# Minibinder mutations against a bacterial acetyltransferase

The target is a bacterial acetyltransferase (GNAT) domain-containing protein.

Target sequence: MGLNGTIYSVVITYESLAIGMGRLIGDGGCFFQVVDIAVHPEHQGRGLGRAIMEAIMTYVSQELPPSAYVSLIADVPANKLYEKFGFVETAPRSLGMAYRVVR

Starting binder: SPPEILLNALYERKGEINYLYFKVDGKAYRLAFRRDPYTPPEAEILSQEEISFEEYEEAKKRLQ

Predicted complex (target, then binder):
């Protein structure tokens, strides 16, 4: 039993091969994050990122409480995909910040 | 063109490797992936291995 904050995980397969994935993590309360979005390079440009986000956001709309805060850190230009699902930059009112644990 | 199939999966981290377990078309699989060290929300698919249903069911019990 390890630490596992995953609320919802999906893969997309083509001929049994995973060509895309995505996850939603959270503490079961009001704070959640979209993580681990990937589309296999040979399958990019075909709407798979949108399909993954549609699945995640359908889960969000159906299962999370109305006070839930869902965030992500987007690579450019993937931010354009996430904006279509209602994600907005929080700047200039606030900033995303990151810290990497080094051991 | 053949259909893409969207499936629920089970997530497990074992050390520095991340796995997703899923079943499709009557077989079970384990997908290995790495989180991007510079943009953590993004990930890279590394490999996929067919596993037995017994291994899948053990993972399901362990991860529920």
């Amino acid at each position: 039993m390890g630490l596992n904050g995953t609320i919802y995980s999906v893969v997309i397969t083509y001929e049994s091969l995973a060509i895309g994935m995505g996850r939603l993590i959270g503490d079961g309360g009001c704070f959640f994050q979209v993580v681990d979005i990937a589309v296999h390079p040979e399958h990019q440009g075909r709407g798979l990122g949108r399909a993954i986000m549609e699945a995640i956001m359908t889960y969000v709309s159906q299962e999370l409480p109305p006070s839930a805060y869902v965030s992500l850190i987007a690579d450019v230009p993937a931010n354009k995909l996430y904006e279509k699902f209602g994600f907005v930059e929080t700047a200039p009112r606030s900033l995303g910040m990151a810290y990497r644990v080094v051991r | 063109s053949p259909p893409e199939i969207l499936l629920n999966a089970l997530y497990e981290r074992k050390g520095e490797i991340n796995y997703l377990y899923f079943k499709v078309d009557g077989k079970a699989y384990r997908l290995a992936f790495r989180r991007d060290p510079y943009t953590p929300p993004e990930a890279e698919i590394l490999s996929q291995e067919e596993i037995s249903f017994e291994e899948y069911e053990e993972a399901k019990k362990r991860l529920q």

Every structure and every effect on binding described here is a computer prediction, not a measurement.

## The loop at position 42 and the first strand

What does Glu42Asp do in a binder loop?

The candidate ranks about level with the starting design, which remains the incumbent, or best design so far. The shorter side chain loses a hydrogen bond to target Tyr82 and stays near the like charge of target Asp75. That bond appears dispensable.

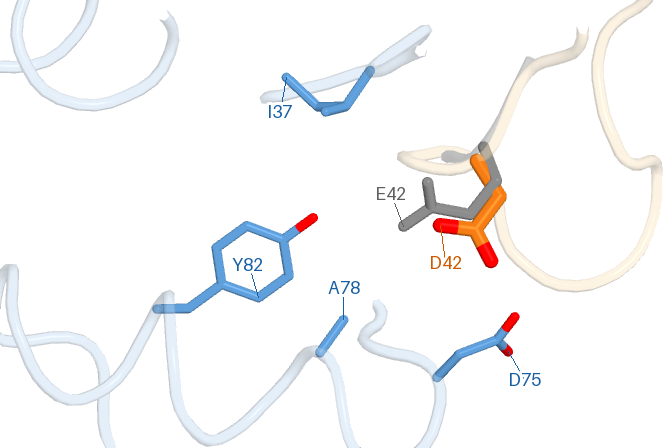
Glu42Asp near target Asp75 and Tyr82, with the old side chain gray, the new one orange and target residues blue. The close-ups each come from a single predicted structure, whose polar contacts are dashed; the text follows the consensus of the predictions, so the two can differ.

How do the strand mutations Glu4His, Tyr11Arg and Gln48Ile fare together?

Predicted affinity is lower, and they are dropped. Originally, Glu4 forms a salt bridge with target Arg46, Tyr11 rests against target Thr6 and Arg23, and Gln48 hydrogen-bonds to the target backbone. The candidate cannot be placed reliably, so its contacts are unknown, and no single mutation can be blamed.

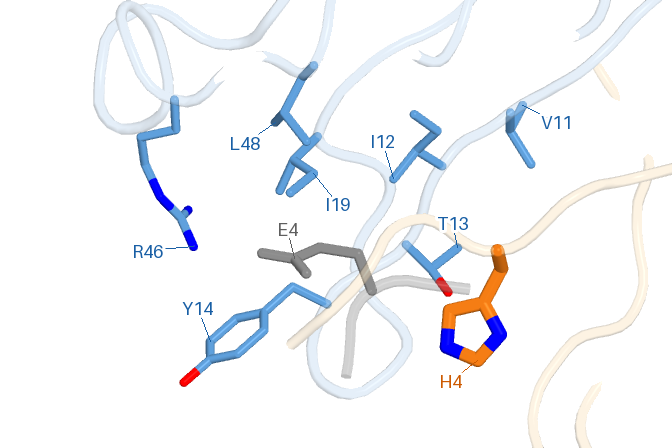
Glu4His, overlaid on the earlier design's pose, near target Thr13 and Arg46.

What follows from Leu7Glu in the first strand?

This candidate is expected to be a much stronger binder and becomes the incumbent. Leucine touches target Val11 and pairs with its backbone, whereas glutamate lies against target Tyr8 and hydrogen-bonds to it. Backbone pairing with target Val11 and Thr13 passes from binder positions 7 and 5 to 6 and 4. This shift in strand register plausibly explains the gain, despite costing the salt bridge to target Arg46.

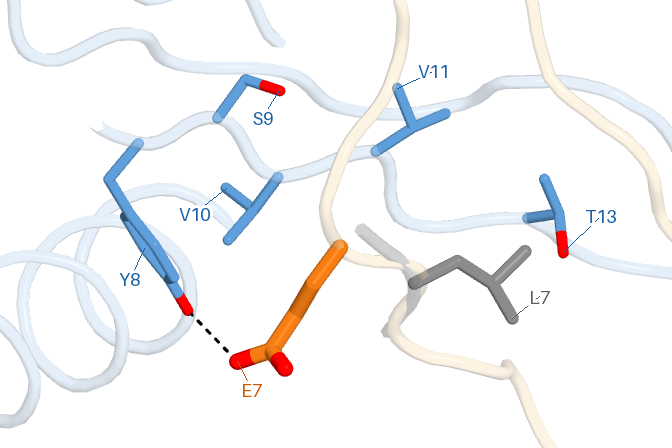
Leu7Glu beside target Tyr8, Val11 and Thr13.

## The fourth and fifth strands

How does Gln48Leu, in the fifth strand, compare?

It ranks far lower and is discarded. Glutamine touches target Leu17 and hydrogen-bonds to the backbone of target Ser16 and Ala18. A leucine side chain cannot make such bonds, a likely cause, although the candidate's placement is too uncertain to confirm it.

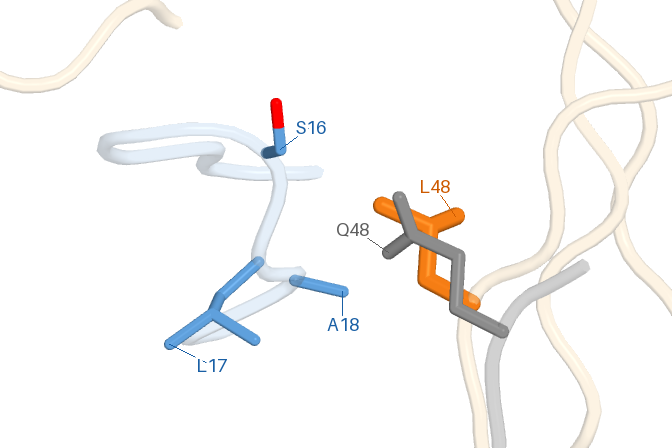
Gln48Leu beside target Ser16, Leu17 and Ala18.

What about Ile45Met on the same strand?

Predicted affinity is higher, and Met45 is carried forward. Isoleucine reaches only target Ala38, while methionine also meets target Ala18, Ile19, Gly20, Met21 and His40. Its longer, flexible side chain seems to suit this largely nonpolar patch.

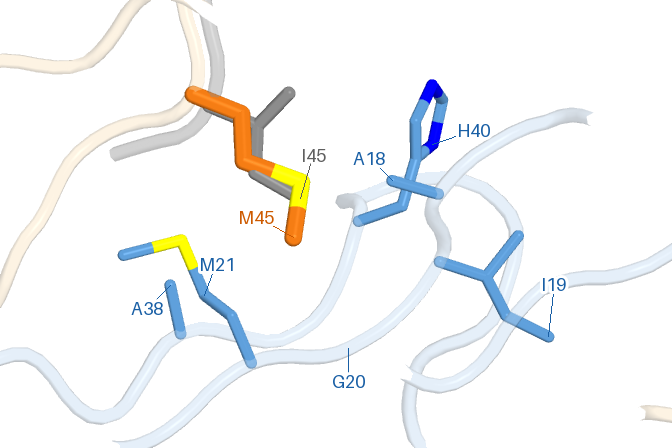
Ile45Met among target Ala18, Met21, Ala38 and His40.

Does Leu31Phe in the fourth strand alter the ranking?

The ranking hardly moves, so Leu31 stays. Either side chain touches target Ala18, and the ring finds no additional partner. Contacts shift elsewhere, including a new salt bridge from binder Asp36 to target Arg100, without net benefit.

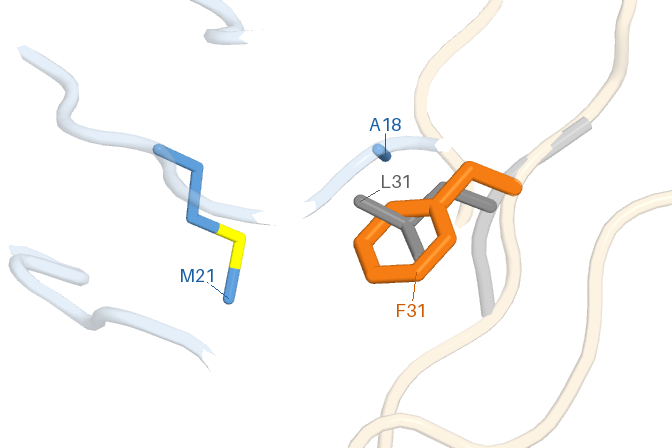
Leu31Phe beside target Ala18 and Met21.

## The loops and their neighboring strands

What happens when the loop mutation Ala9Pro joins the strand mutations Tyr11Phe and Tyr29Phe?

The candidate matches the incumbent in silico and is not adopted. Proline trades a backbone hydrogen bond to target Ser9 for packing along target Ser9 to Val11. Phe11 still touches target Arg23, and Phe29 target Ser16, suggesting that neither tyrosine hydroxyl is essential, though opposing effects could cancel.

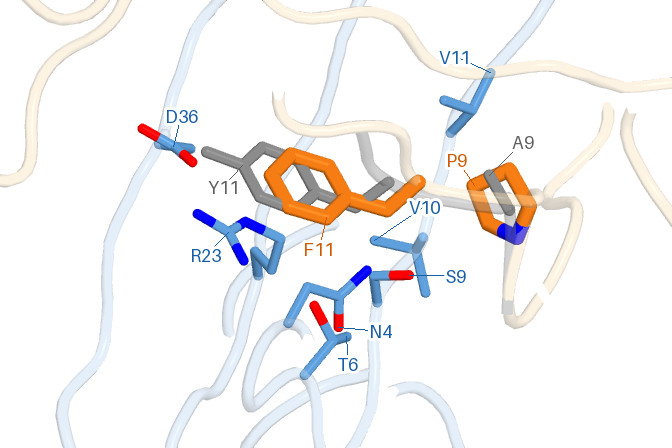
Tyr11Phe and Ala9Pro near target Asn4, Ser9, Val11 and Arg23.

How does Pro41Thr fare in the loop before the fifth strand?

It outperforms the incumbent in silico and replaces it. Proline simply rests on target Ile73. Threonine hydrogen-bonds to the backbone of target Val34 and Ile73, pairs its own backbone with target Asp36 and Ile37, and touches target Leu72 and Tyr82. Its hydroxyl and backbone NH, both absent from proline, probably help anchor the loop.

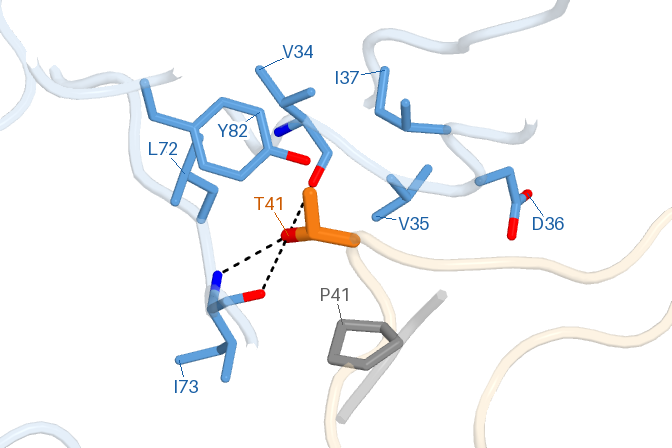
Pro41Thr among target Val34, Asp36, Ile37 and Ile73.

And Thr41Trp at that same position?

A weaker binder is expected, so Thr41 stays. Tryptophan keeps hydrogen bonds to target Asp36 and Ile73 and adds one to Asp75, but loses target Val34, Ile37, Leu72 and Tyr82. The ring may be too bulky to sit where threonine does.

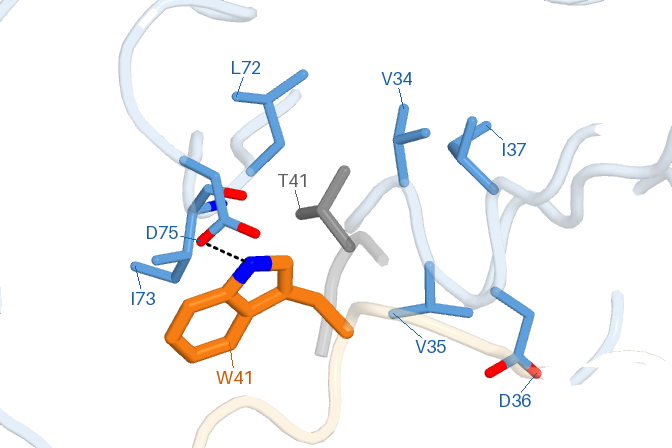
Thr41Trp near target Asp36, Ile73 and Asp75.

## Across the binder's strands

What does the charge reversal Glu4Lys do in the first strand?

Predicted affinity is essentially unchanged, and the incumbent stands. Both residues pair with target Thr13 through the backbone, an interaction that needs no particular side-chain charge.

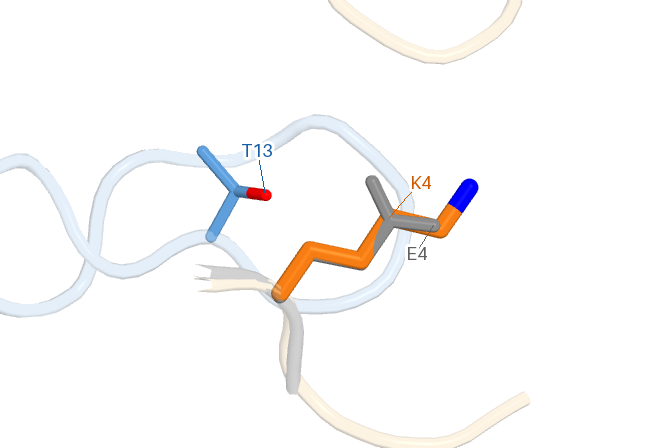
Glu4Lys beside target Thr13.

Where does a candidate with Ile5Val, Glu7Leu and Tyr11Phe rank?

It ranks far lower and is set aside. Position 7 loses its hold on target Tyr8, and the first strand slips back to its starting register, with Val5 pairing to target Thr13 and Leu7 to target Val11. Phe11 still touches target Arg23. Given the earlier Leu7Glu result, losing glutamate is the likeliest cause, though this candidate does not isolate it.

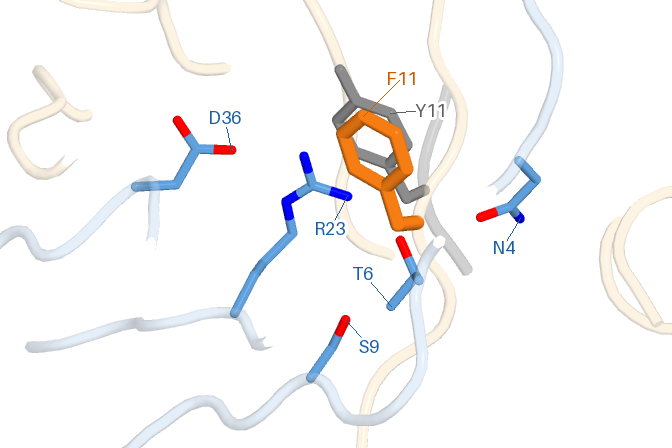
Tyr11Phe near target Asn4, Thr6 and Arg23.

What is the effect of Glu44Arg in the fifth strand?

The two designs perform alike in silico, and Glu44 stays. Either side chain only grazes target Ala38, so the reversed charge probably has little to act on.

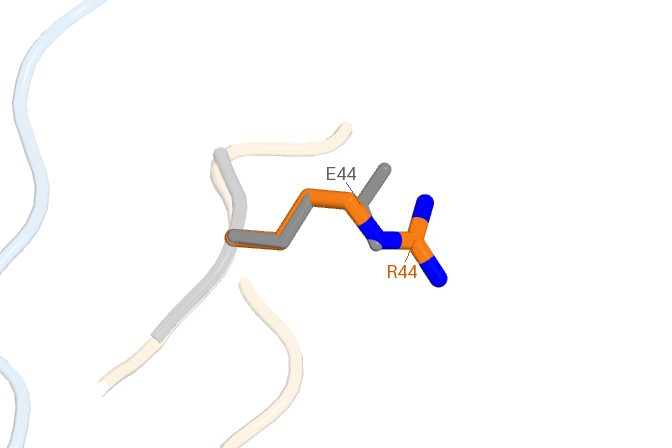
Glu44Arg, with no target residue close enough to be drawn.

How does Glu4Arg compare, back in the first strand?

It ranks alongside the incumbent and is not kept. Like lysine, arginine preserves the backbone pairing with target Thr13, again suggesting that this position contributes mainly through its main chain.

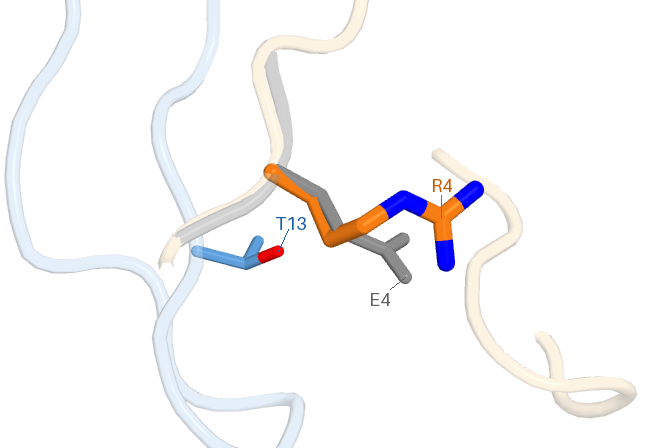
Glu4Arg beside target Thr13.

What comes of Tyr11Thr in the second strand?

The candidate underperforms in silico, so Tyr11 remains. Threonine still touches target Arg23, but the salt bridge from binder Arg35 to target Asp36 disappears, as does packing between binder Leu6 and target Val11. An aromatic ring may support the surrounding interface better than a small, branched side chain.

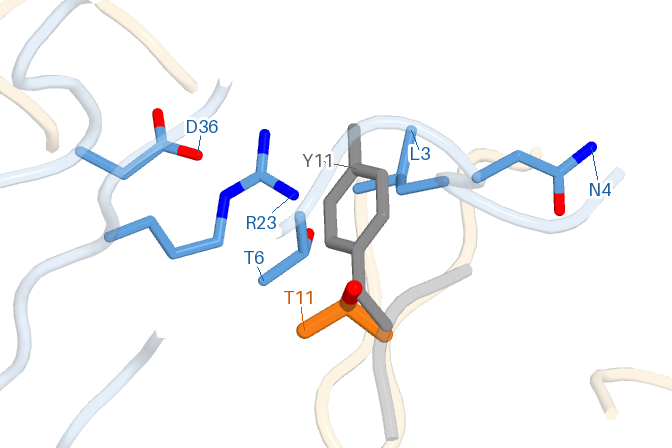
Tyr11Thr near target Asn4, Arg23 and Asp36.

What if Glu4Lys, Glu42Ser and Glu44Val are combined?

Predicted affinity is higher, and all three enter the incumbent. Lys4 keeps the backbone pairing with target Thr13, and Val44, like glutamate, only skims target Ala38. In the loop, Ser42 gives up the hydrogen bond to target Tyr82 and most contact with target Asp75, while binder Thr41 loses its bond to target Val34. These contacts do not explain the gain. Less negative charge near target Asp75 might help, but no one mutation can be credited.

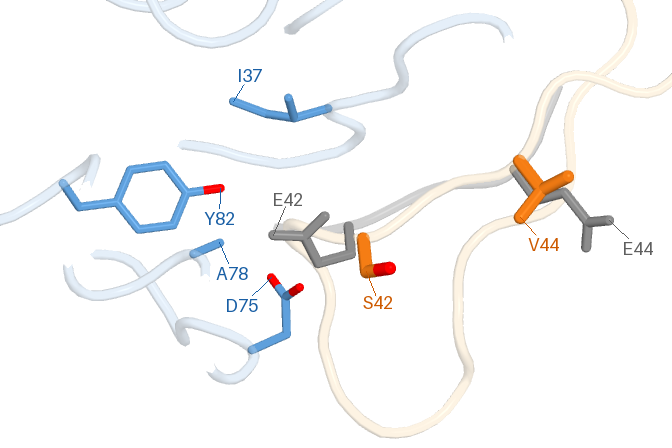
Glu42Ser and Glu44Val, with target Ile37, Asp75 and Tyr82.

## The loop at positions 37 and 38, and the first and fifth strands

Does the loop mutation Pro37Lys make a difference?

Predicted affinity stays about the same, and Pro37 is retained. Lysine touches target Arg100 as proline does, but brings a positive charge close to it. Any repulsion seems small or offset.

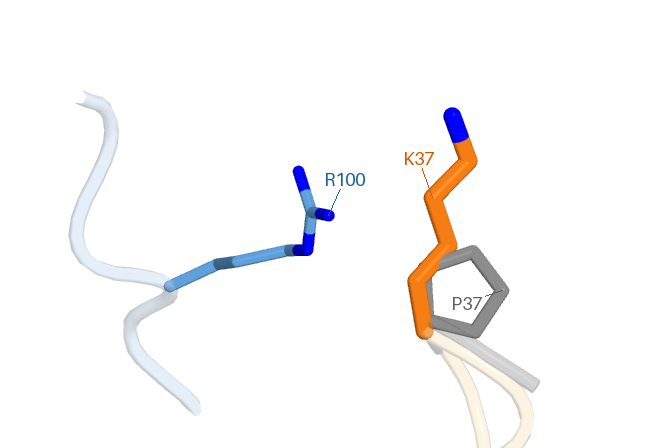
Pro37Lys beside target Arg100.

How does the first strand respond to Leu6Pro?

The candidate is expected to be a weaker binder and is dropped. Proline still touches target Val11 and Thr13 but, lacking a backbone NH, loses leucine's pairing with Val11. Binder Glu7 also lets go of target Tyr8, and binder Asn8 stops pairing with target Ser9, so the disturbance appears to spread along the chain.

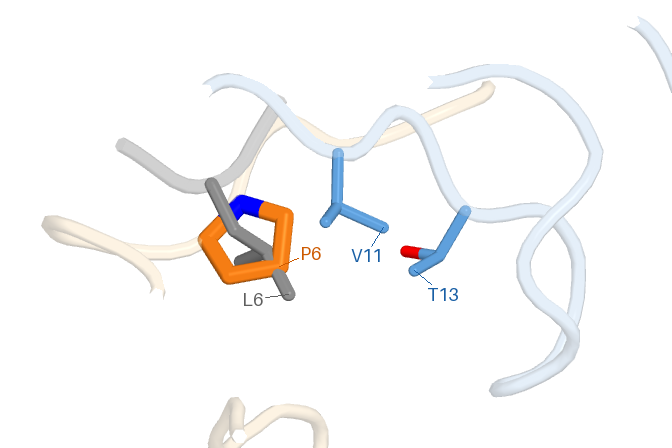
Leu6Pro beside target Val11 and Thr13.

What does Met45Asn do in the fifth strand?

It ranks lower, leaving Met45 in place. Methionine spans target Ala18 to Met21, Ala38 and His40, whereas asparagine makes no lasting contact. It is probably too short and polar for this patch.

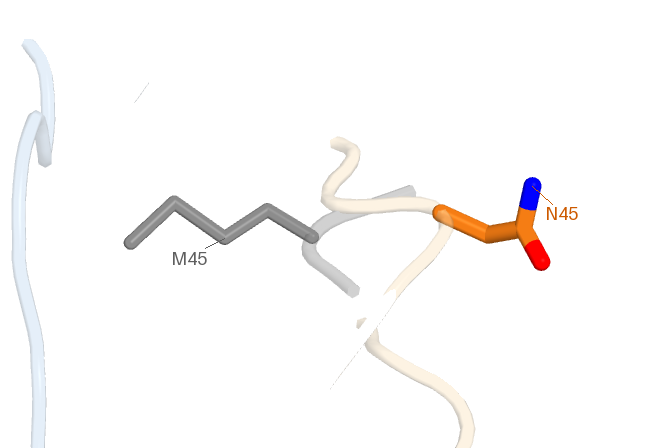
Met45Asn, with the old binder overlaid on the new pose and no target residue close enough to be drawn.

Where does the loop mutation Tyr38Ile place?

It ranks about even with the incumbent, which is retained. Tyrosine only brushes target Ile73 and Arg100, and isoleucine has no consistent partner, so there is apparently little to lose.

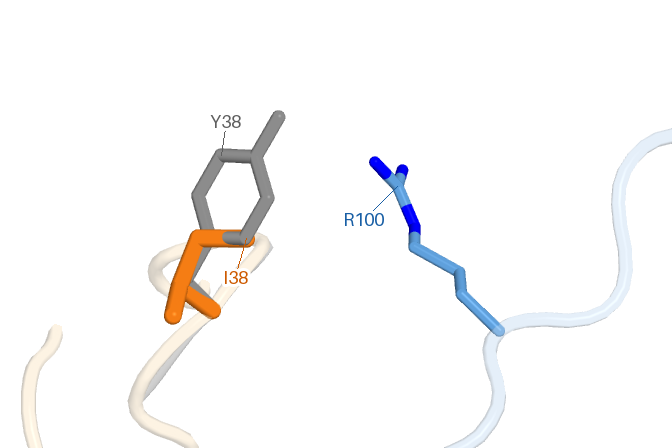
Tyr38Ile near target Arg100.

## The whole interface

The best design overall carries Glu4Lys, Leu7Glu, Pro41Thr, Glu42Ser, Glu44Val and Ile45Met. It ranks far higher than the start, and its interface is predicted with confidence.

Final binder: SPPKILENALYERKGEINYLYFKVDGKAYRLAFRRDPYTPTSAVMLSQEEISFEEYEEAKKRLQ

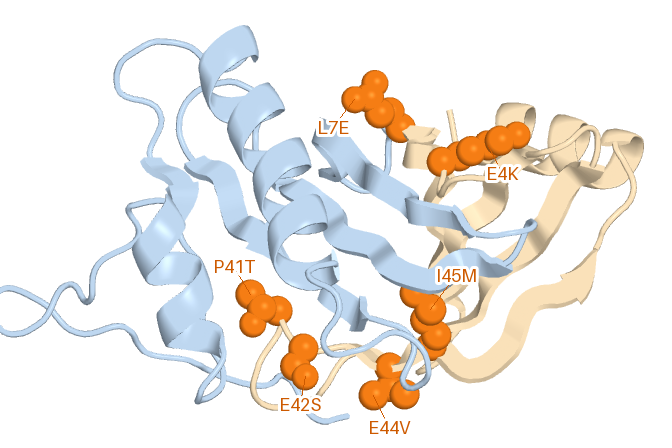
The final complex, with the target pale blue, the binder pale orange and side chains that differ from the start as orange spheres.

The predictions favor a binder whose backbone at positions 4, 6 and 8 pairs with target Thr13, Val11 and Ser9, with glutamate at 7 reaching target Tyr8. They also favor a small hydrogen-bonding residue, threonine, at 41; a long nonpolar one, methionine, at 45; and glutamine at 48 to engage the backbone of target Ser16 and Ala18. An aromatic ring appears preferable at 11, beside target Arg23. Binder positions 4, 31, 37, 38, 42 and 44 tolerate the single mutations tried, and replacing the glutamates at 4, 42 and 44 with lysine, serine and valine is favored as a set.

The predictions argue against proline at binder position 6, leucine at 7 or 48, threonine at 11, rigid proline or bulky tryptophan at 41, and a short polar side chain at 45.